The nanobody covers a mostly helical surface near the C-terminus of its target, a nucleotidyltransferase family protein from Paenibacillaceae. Two helices and the loop between them present a hydrophobic patch bordered by charged and polar side chains. All structures and binding changes here come from computational assessment of predicted interfaces, not from measurement.

Target sequence: MNSVERLIEVLSRISHAIGNPSVPWVVGGSGGLLLQGIQLPAPPRDLDLYVDEQEAAIVHRALAAYAVDEPAYSSTGMYRSLLSHYRIENMDVELVSGFEVSAGEELYRTEVRDVLWPLGLKPAPGVGDYRVVPLAHELVFNMLREREDRLKLIAAAIAAEPKAALPAFEMLIARNRFSASFVSRLQSVLSCKDGES

Starting nanobody: QVQLVETGGGLVQPGGSLKLSCAASGSIDIIGLAGWYRQAPGKQRELVATMLSDGTTFSEDSVKGRFTISRDNAKNTVYLQMNSLKPEDTAVYYCNALILVRVLRFYWGQGTQVTVSS

In silico complex, binder last:
């Protein structure tokens, strides 16, 4: 059983435990990138889930049998969220609720119900009720935290299917009102390779 | 090669109106997010209004109700209708758009001056 199959197995268990397809939750981070076929230097050691703060209690109650703590606010450097942790099938799972990222004059407030879930990648039918965050989210997030290594991998994946990435890019930029400076930096990141036929 | 060209700026009295146009030229597959920014002397370029490809719009509080963004996809043109102009609206106005040709890229126009003086 490979890393992707193990992630899918854990996600299926989470989806069953939640049991409500109208509760929007998404998979991000290294696990989300791997599920989208992006080759990482090392396999993901944990699984990052995102919800809006208002869904945190419902999801926590659904996962109570696996919980290792209670939801608690965390404000660390550039990040603010309500965090809780779980151990499922020997995998560490982090629930990040109401995630906000502050960097310079930029404030990125994630909107799972209204943005990331509707624009997220669906799993195969019958696999689960989750979505995988759009690559546009991962690019913006990694620009904000200055992860140059991740930007190259994500930009390459976007360049392979740029039309598919467009709806999420426009929504994230408009909803978060990113500065002219950030938009110019995004242009640089997206322009890493010219001349693809 | 894609170029954005703004027109329609000028000198206008307080309370007056102007309509800015931003025409995109070149071989374009899709124009996505488009918007207007402005930069007053000595200040940072700031967002005024944006429009997504589905027609959804967002406007800054300082211009809400006075400025309306629109687009004509047949002409590859984005507009900014500016009404009830105030001296503090004086700035160079820039068009910006996320455009797909072969790759996704943001483009900036060269800007058009709007001057509101009493």
């Amino acid at each position: 059983m490979n890393s992707v199959e193990r992630l899918i197995e854990v996600l299926s268990r989470i989806s069953h435990a939640i049991g409500n397809p109208s509760v929007p939750w998404v998979v991000g981070g290294s696990g989300g990138l791997l599920l989208q076929g992006i080759q990482l230097p090392a396999p993901p050691r944990d699984l990052d889930l995102y919800v809006d703060e208002q869904e945190a209690a419902i999801v926590h109650r659904a996962l109570a049998a696996y919980a290792v703590d209670e939801p608690a606010y965390s404000s660390t450097g550039m990040y603010r969220s309500l965090l809780s942790h779980y151990r499922i099938e020997n995998m560490d799972v982090e629930l990040v609720s109401g995630f906000e990222v502050s960097a310079g004059e930029e404030l990125y407030r994630t909107e799972v119900r209204d943005v990331l879930w509707p624009l997220g990648l669906k799993p195969a039918p019958g696999v689960g009720d989750y979505r995988v965050v759009p690559l546009a989210h991962e690019l913006v997030f990694n620009m904000l935290r200055e992860r140059e290594d991740r930007l190259k991998l994500i930009a390459a994946a976007i360049a392979a299917e740029p039309k598919a990435a467009l709806p999420a890019f426009e929504m994230l930029i408009a909803r978060n009102r990113f500065s002219a400076s950030f938009v110019s930096r995004l242009q640089s990141v997206l322009s890493c390779k010219d001349g693809e036929s | 090669q894609v170029q954005l060209v703004e027109t329609g700026g000028g000198l206008v009295q307080p309370g007056g109106s102007l309509k800015l146009s931003c025409a995109a030229s070149g071989s374009i597959d899709i124009i996505g997010l488009a918007g207007w920014y402005r930069q007053a002397p000595g200040k940072q370029r700031e967002l005024v209004a944006t429009m997504l490809s589905d027609g959804t719009t967002f406007s800054e509080d300082s211009v809400k109700g006075r400025f309306t963004i629109s687009r004509d996809n047949a002409k590859n043109t984005v507009y900014l209708q500016m009404n009830s102009l105030k001296p503090e609206d004086t700035a160079v106005y820039y068009c910006n758009a996320l455009i797909l040709v072969r790759v996704l890229r943001f483009y900036w126009g060269q800007g058009t001056q709007v001057t509101v003086s009493s």

Numbering is sequential along each chain, so residues up to 118 below are the nanobody's and those from 162 onward are the target's. Each variant is compared with its parent, the best design so far.

## Variant 1: positions 33 and 100

Leu33 to Asp in CDR1 comes with Leu100 to Gly in CDR3. Leu33 lies against the target's Glu170 and Ile173, with a backbone hydrogen bond to Glu170, while Leu100 covers Pro162 and Lys163. Computed binding goes down sharply, and the parent stays. The variant cannot be placed reliably. Both mutations remove hydrophobic surface, and Asp33 would put a negative charge beside Glu170, so either could be responsible.

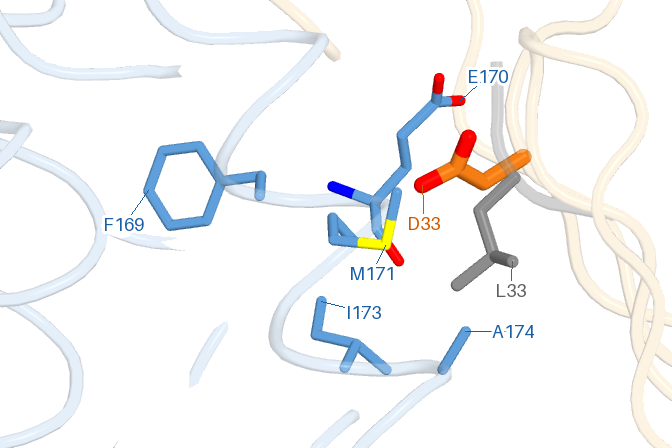
Leu33 to Asp is overlaid on the parent's pose near Glu170 and Ile173, with the old side chain gray, the new one orange and target residues blue. Here and below, any dashes link polar atoms that lie close in one sampled model; the text counts only contacts that most of the models share.

## Variant 2: position 58

Phe58 to Tyr adds a hydroxyl to a CDR2 ring that rests on the target's Ala174. This variant is predicted to bind more tightly and becomes the parent. Tyr58 keeps that contact and also reaches Arg175, with a hydrogen bond that probably accounts for the gain. Elsewhere, the nanobody's Trp108 picks up a hydrogen bond to Gln187.

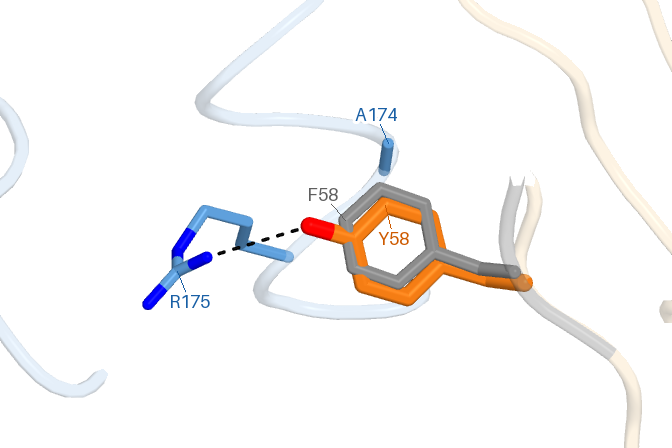
Phe58 to Tyr is shown with the target's Ala174 and Arg175.

## Variant 3: position 98

Leu98 to Gly removes a CDR3 side chain that meets the target's Leu166. Computed binding drops steeply, so leucine is kept. No dependable pose emerges, but glycine would plausibly leave a cavity over the hydrophobic patch and loosen the loop.

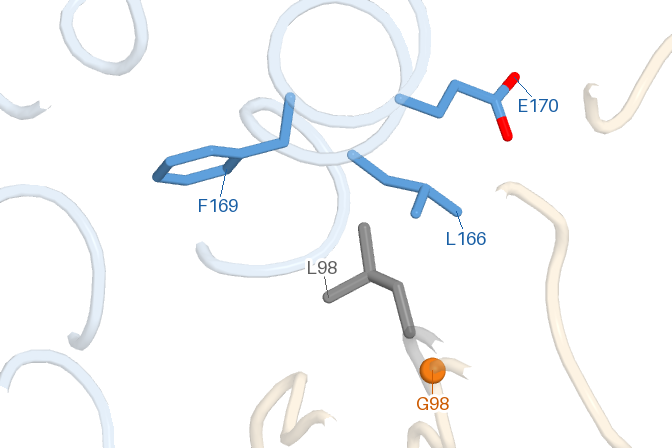
Leu98 to Gly is overlaid on the parent's pose beside the target's Leu166, Phe169 and Glu170.

## Variant 4: positions 102 and 106

Arg102 to Gly and Phe106 to Leu both fall in CDR3. Arg102 only grazes the target's Pro162 and Ser197. Phe106 sits among Ile173, Val183, Leu186, Gln187 and Leu190, with a backbone hydrogen bond to Gln187. Computed binding goes up, and both mutations are carried forward.

Leu106 keeps these contacts except Ile173. The nanobody's Leu98 now reaches Phe169 and Glu170, and Arg105 hydrogen bonds to the backbone of Leu190, although Trp108 loses its bond to Gln187. The smaller leucine may let the loop settle, or shedding a little-used arginine may help; the two effects cannot be separated.

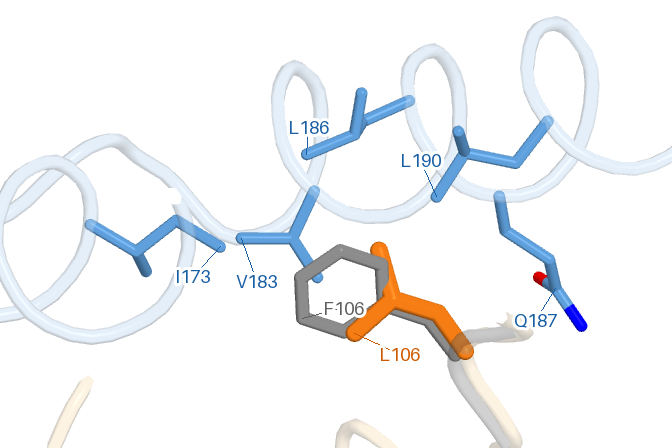
Phe106 to Leu is shown among the target's Ile173, Val183, Leu186, Gln187 and Leu190.

## Variant 5: position 54

Asp54 to Ser changes a CDR2 residue with no consistent target contact. The variant is predicted to bind much more weakly and is dropped. Ser54 brushes Glu170, and Arg105 loses its hydrogen bond to Leu190, but these contacts do not explain so large a loss. The aspartate might support the shape of CDR2.

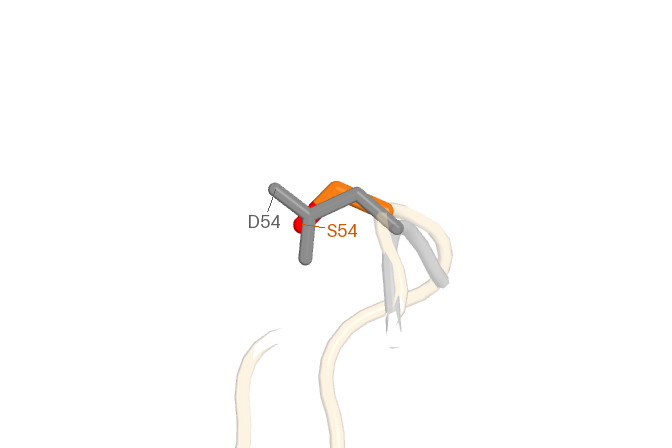
Asp54 to Ser is shown with no target residue close enough to draw.

## Variant 6: position 56

Thr56 to Glu puts a charge on another CDR2 position that does not engage the target. Computed binding is essentially unchanged, and the parent is retained. Glu56 finds no lasting partner either, which probably explains the indifference.

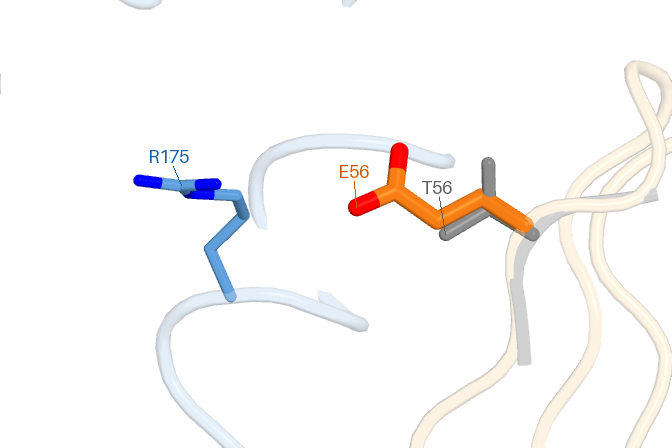
Thr56 to Glu is shown with the target's Arg175.

## Variant 7: position 32

Gly32 to Met adds a side chain where CDR1 skims the target's Leu166 and Glu170. There is a large fall in computed binding, and glycine stays. The resulting complex is too uncertain to read, though a likely cause is that the loop passes too close to the helix to fit a methionine.

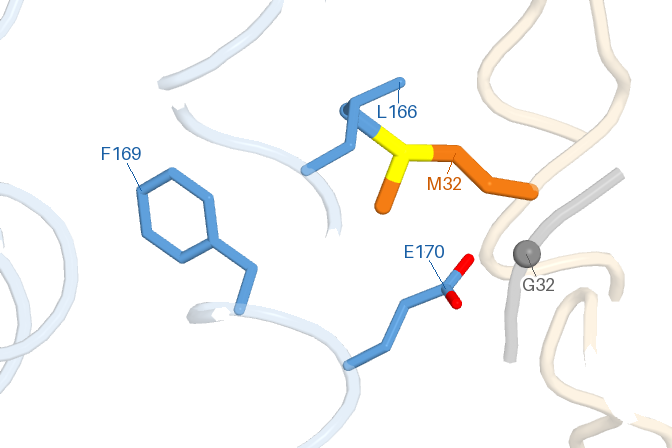
Gly32 to Met is shown near the target's Leu166, Phe169 and Glu170.

## Variant 8: position 104

Leu104 to Phe enlarges a CDR3 residue nestled against the target's Ala165, Leu166 and Phe169. The prediction is for far weaker binding, so the mutation is discarded. There is no trustworthy pose to inspect. Since both residues are hydrophobic, the trouble is presumably the size and flat shape of the ring.

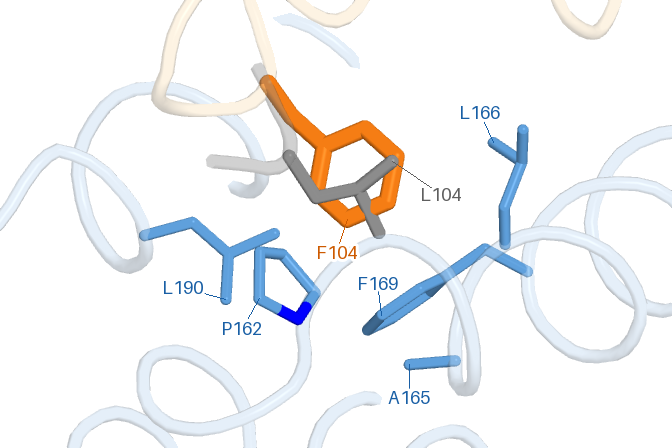
Leu104 to Phe is shown with the target's Pro162, Ala165, Leu166, Phe169 and Leu190.

## Variant 9: positions 33 and 106

Leu33 to Ile is paired with Leu106 to Trp. Leu33 contacts the target's Glu170 and Ile173, and Leu106 contacts Val183, Leu186, Gln187 and Leu190. Computed binding goes down a long way, and neither mutation is kept.

Both backbone hydrogen bonds survive, Ile33 adds Ala174, and Trp106 trades Leu190 for Ile173. However, the nanobody's Leu52 leaves Met171, Leu98 leaves Glu170, and Arg105 loses its bond to Leu190. The bulky indole or the beta-branched isoleucine may shift how the nanobody sits.

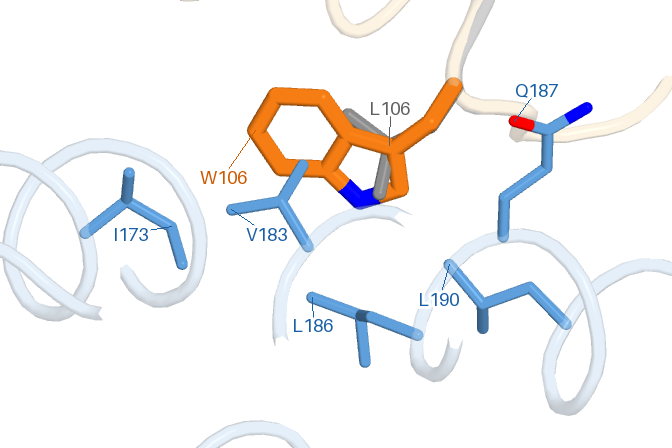
Leu106 to Trp is shown among the target's Ile173, Val183, Leu186, Gln187 and Leu190.

## Variant 10: position 96

Asn96 to Ile replaces a polar residue at the base of CDR3 that makes only glancing contact with the target's Val183. Computed binding rises, making this the new parent.

Ile96 now presses against Val183, and matching one hydrophobic side chain with another is the likely benefit. Around it, Leu33 gains Ala174, framework Tyr37 hydrogen bonds to the backbone of Phe178, and the bond from Tyr58 to Arg175, which had lapsed, returns. In exchange, Leu98 gives up Leu166 and Leu106 gives up Val183.

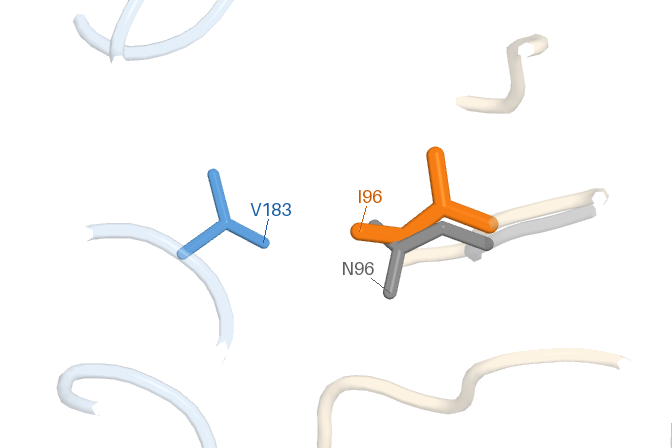
Asn96 to Ile is shown beside the target's Val183.

## Variant 11: position 53

Ser53 to Asn alters a CDR2 residue that hydrogen bonds to the target's Glu170 through both backbone and side chain. The variant is predicted to bind about as tightly as the parent, which stays. Asn53 keeps only the backbone bond, suggesting that the serine hydroxyl contributes little.

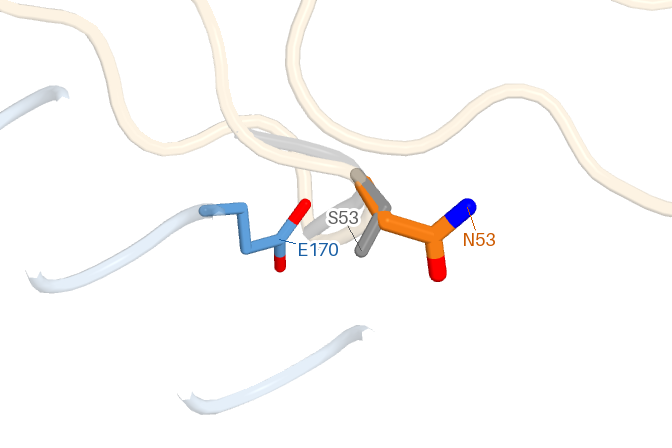
Ser53 to Asn is shown beside the target's Glu170.

## Variant 12: position 100

Leu100 to Trp places a large ring where leucine covers the target's Pro162 and Lys163. Computed binding falls heavily, and leucine is retained. Trp100 meets the same residues and Leu106 regains Val183, but Ile30 loses Leu166 and Tyr58 loses its hydrogen bond to Arg175. The extra bulk seems to disturb the wider interface without finding new partners.

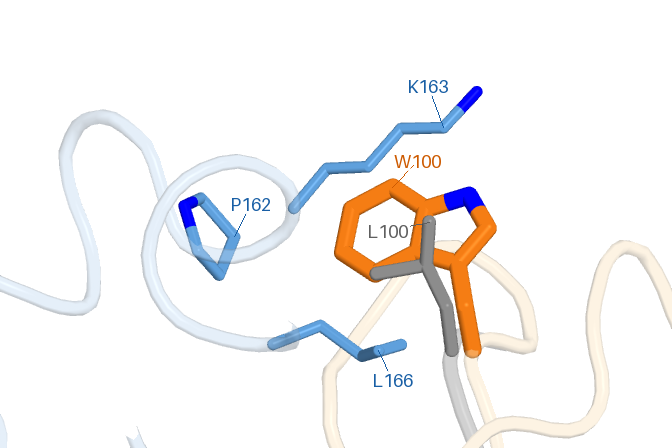
Leu100 to Trp is shown with the target's Pro162, Lys163 and Leu166.

## Variant 13: position 106

Leu106 to Asn puts an amide in place of a side chain now lying against the target's Ile173, Leu186 and Gln187. This variant is predicted to bind far more weakly and is set aside. Its placement is uncertain, but asparagine is close to leucine in size, which points to polarity as the problem in this largely hydrophobic site.

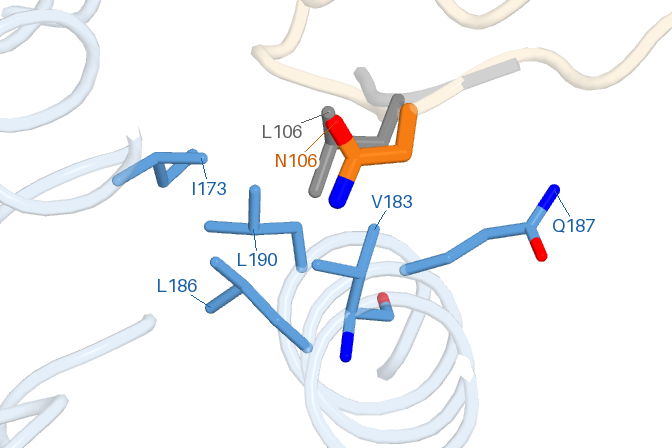
Leu106 to Asn is overlaid on the parent's pose among the target's Ile173, Val183, Leu186, Gln187 and Leu190.

## Variant 14: positions 33 and 107

Leu33 to Phe comes with Tyr107 to Phe. Leu33 contacts the target's Glu170, Ile173 and Ala174, whereas Tyr107 in CDR3 just brushes Gln187. Computed binding goes down, leaving the parent in place. Phe33 keeps the backbone bond to Glu170 but loses Ala174, and Phe107 remains peripheral. A poorer fit at 33 is plausible, though the missing hydroxyl at 107 could also matter.

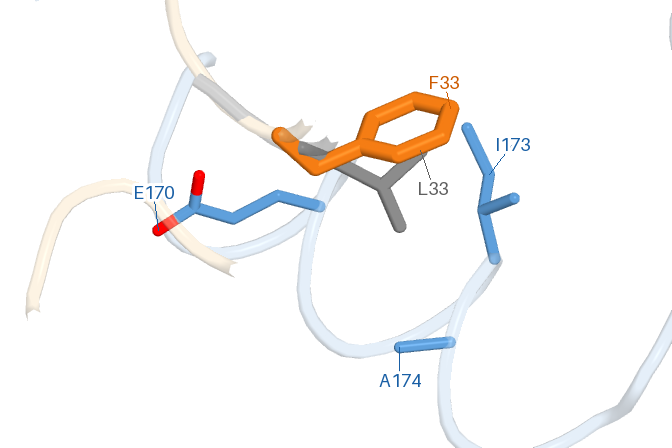
Leu33 to Phe is shown with the target's Glu170, Ile173 and Ala174.

## Variant 15: positions 32 and 50

Gly32 to Phe and Thr50 to Tyr add rings to CDR1 and CDR2. Gly32 lightly contacts the target's Leu166 and Glu170, as Thr50 does Ala174. Much weaker binding is predicted, and both are dropped. No reliable complex is obtained. Crowding at 32 would agree with the methionine result, but Tyr50 may contribute too.

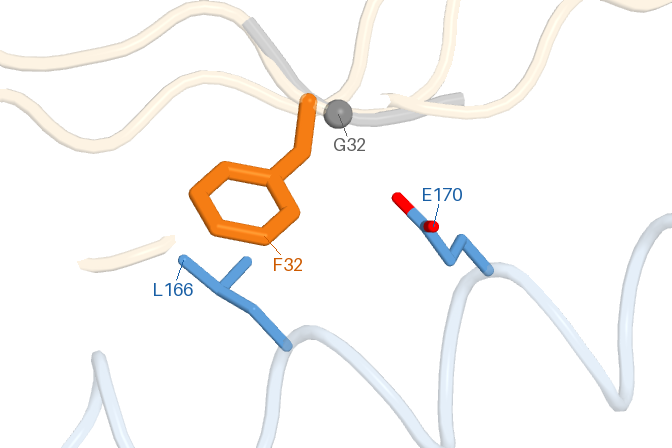
Gly32 to Phe is shown near the target's Leu166 and Glu170.

## Variant 16: positions 30 and 106

Ile30 to Pro is combined with Leu106 to Trp. Ile30 in CDR1 leans on the target's Lys163 and Leu166, and Leu106 on Ile173, Leu186 and Gln187. Computed binding goes down sharply, so the parent stands.

Pro30 has no lasting target contact, while Trp106 adds Val183 and Ile96 loses it. Leu98 shifts from Phe169 and Glu170 to Leu166, and Leu104 gains Pro162. Lost CDR1 packing and a crowded CDR3 are both possible causes.

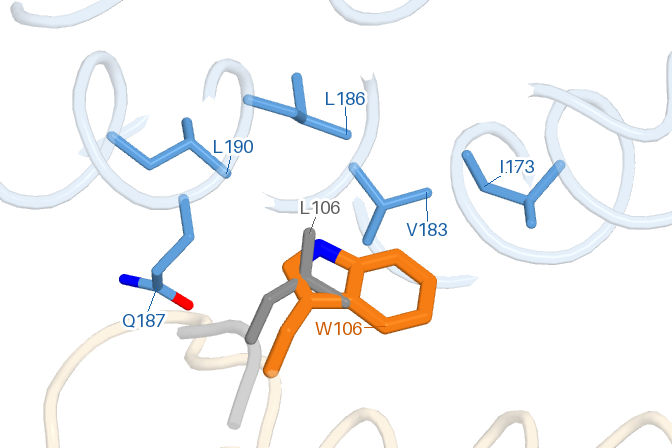
Leu106 to Trp is shown with the target's Ile173, Val183, Leu186, Gln187 and Leu190.

## Variant 17: position 32

Gly32 to Arg introduces a positive charge where glycine passes close to the target's Leu166 and Glu170. The variant is predicted to bind much more weakly and is not kept. It has no well-defined pose. Although arginine could in principle pair with Glu170, lack of room best fits all the replacements tried here.

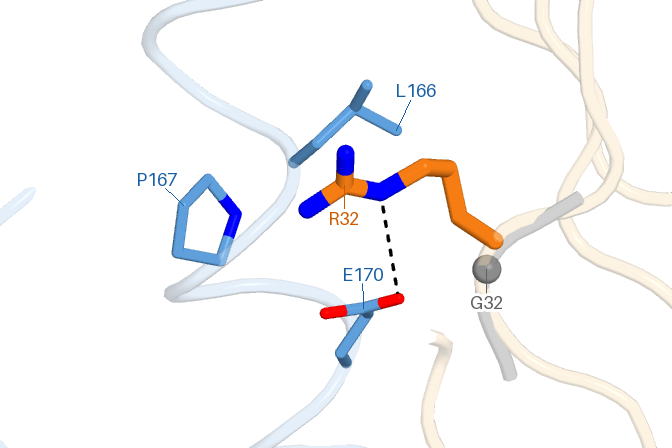
Gly32 to Arg is shown near the target's Leu166, Pro167 and Glu170.

## What this surface asks of a binder

The best design is variant 10, which carries Phe58 to Tyr, Asn96 to Ile, Arg102 to Gly and Phe106 to Leu. It is predicted to bind far more tightly than the starting nanobody, with a confidently modelled interface.

Final nanobody: QVQLVETGGGLVQPGGSLKLSCAASGSIDIIGLAGWYRQAPGKQRELVATMLSDGTTYSEDSVKGRFTISRDNAKNTVYLQMNSLKPEDTAVYYCIALILVGVLRLYWGQGTQVTVSS

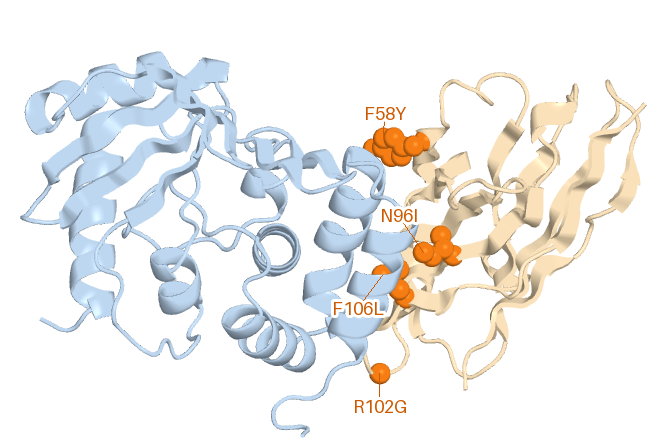
The final complex has the target in pale blue, the nanobody in pale orange and the side chains that differ from the start as orange spheres.

The predictions favor medium-sized aliphatic side chains across the two helices. CDR3 supplies most of them: Ile96 on the target's Val183, Leu98 on Phe169, Leu100 on Pro162 and Lys163, Leu104 on Ala165, Leu166 and Phe169, and Leu106 on Ile173 and Leu186. Ile30 and Leu33 extend this surface from CDR1, although they were only changed alongside other positions.

Polar contacts frame the modelled patch. The target's Glu170 takes backbone hydrogen bonds from Leu33 and Ser53, and Gln187 bonds to the backbone of Leu106. Tyrosine is favored over phenylalanine at 58, where it can reach Arg175. The framework takes part too, with Glu60 forming a salt bridge to Arg177, Tyr37 bonding to the Phe178 backbone and Trp108 to Ser184. Asn53 and Glu56 are tolerated without predicted gain.

The predictions argue against a large side chain at 32, glycine at 98, aromatic bulk at 100 or 104, and a polar residue at 106, where tryptophan also fares badly in both pairings. They also favor keeping Asp54, even though it makes no steady contact with the target.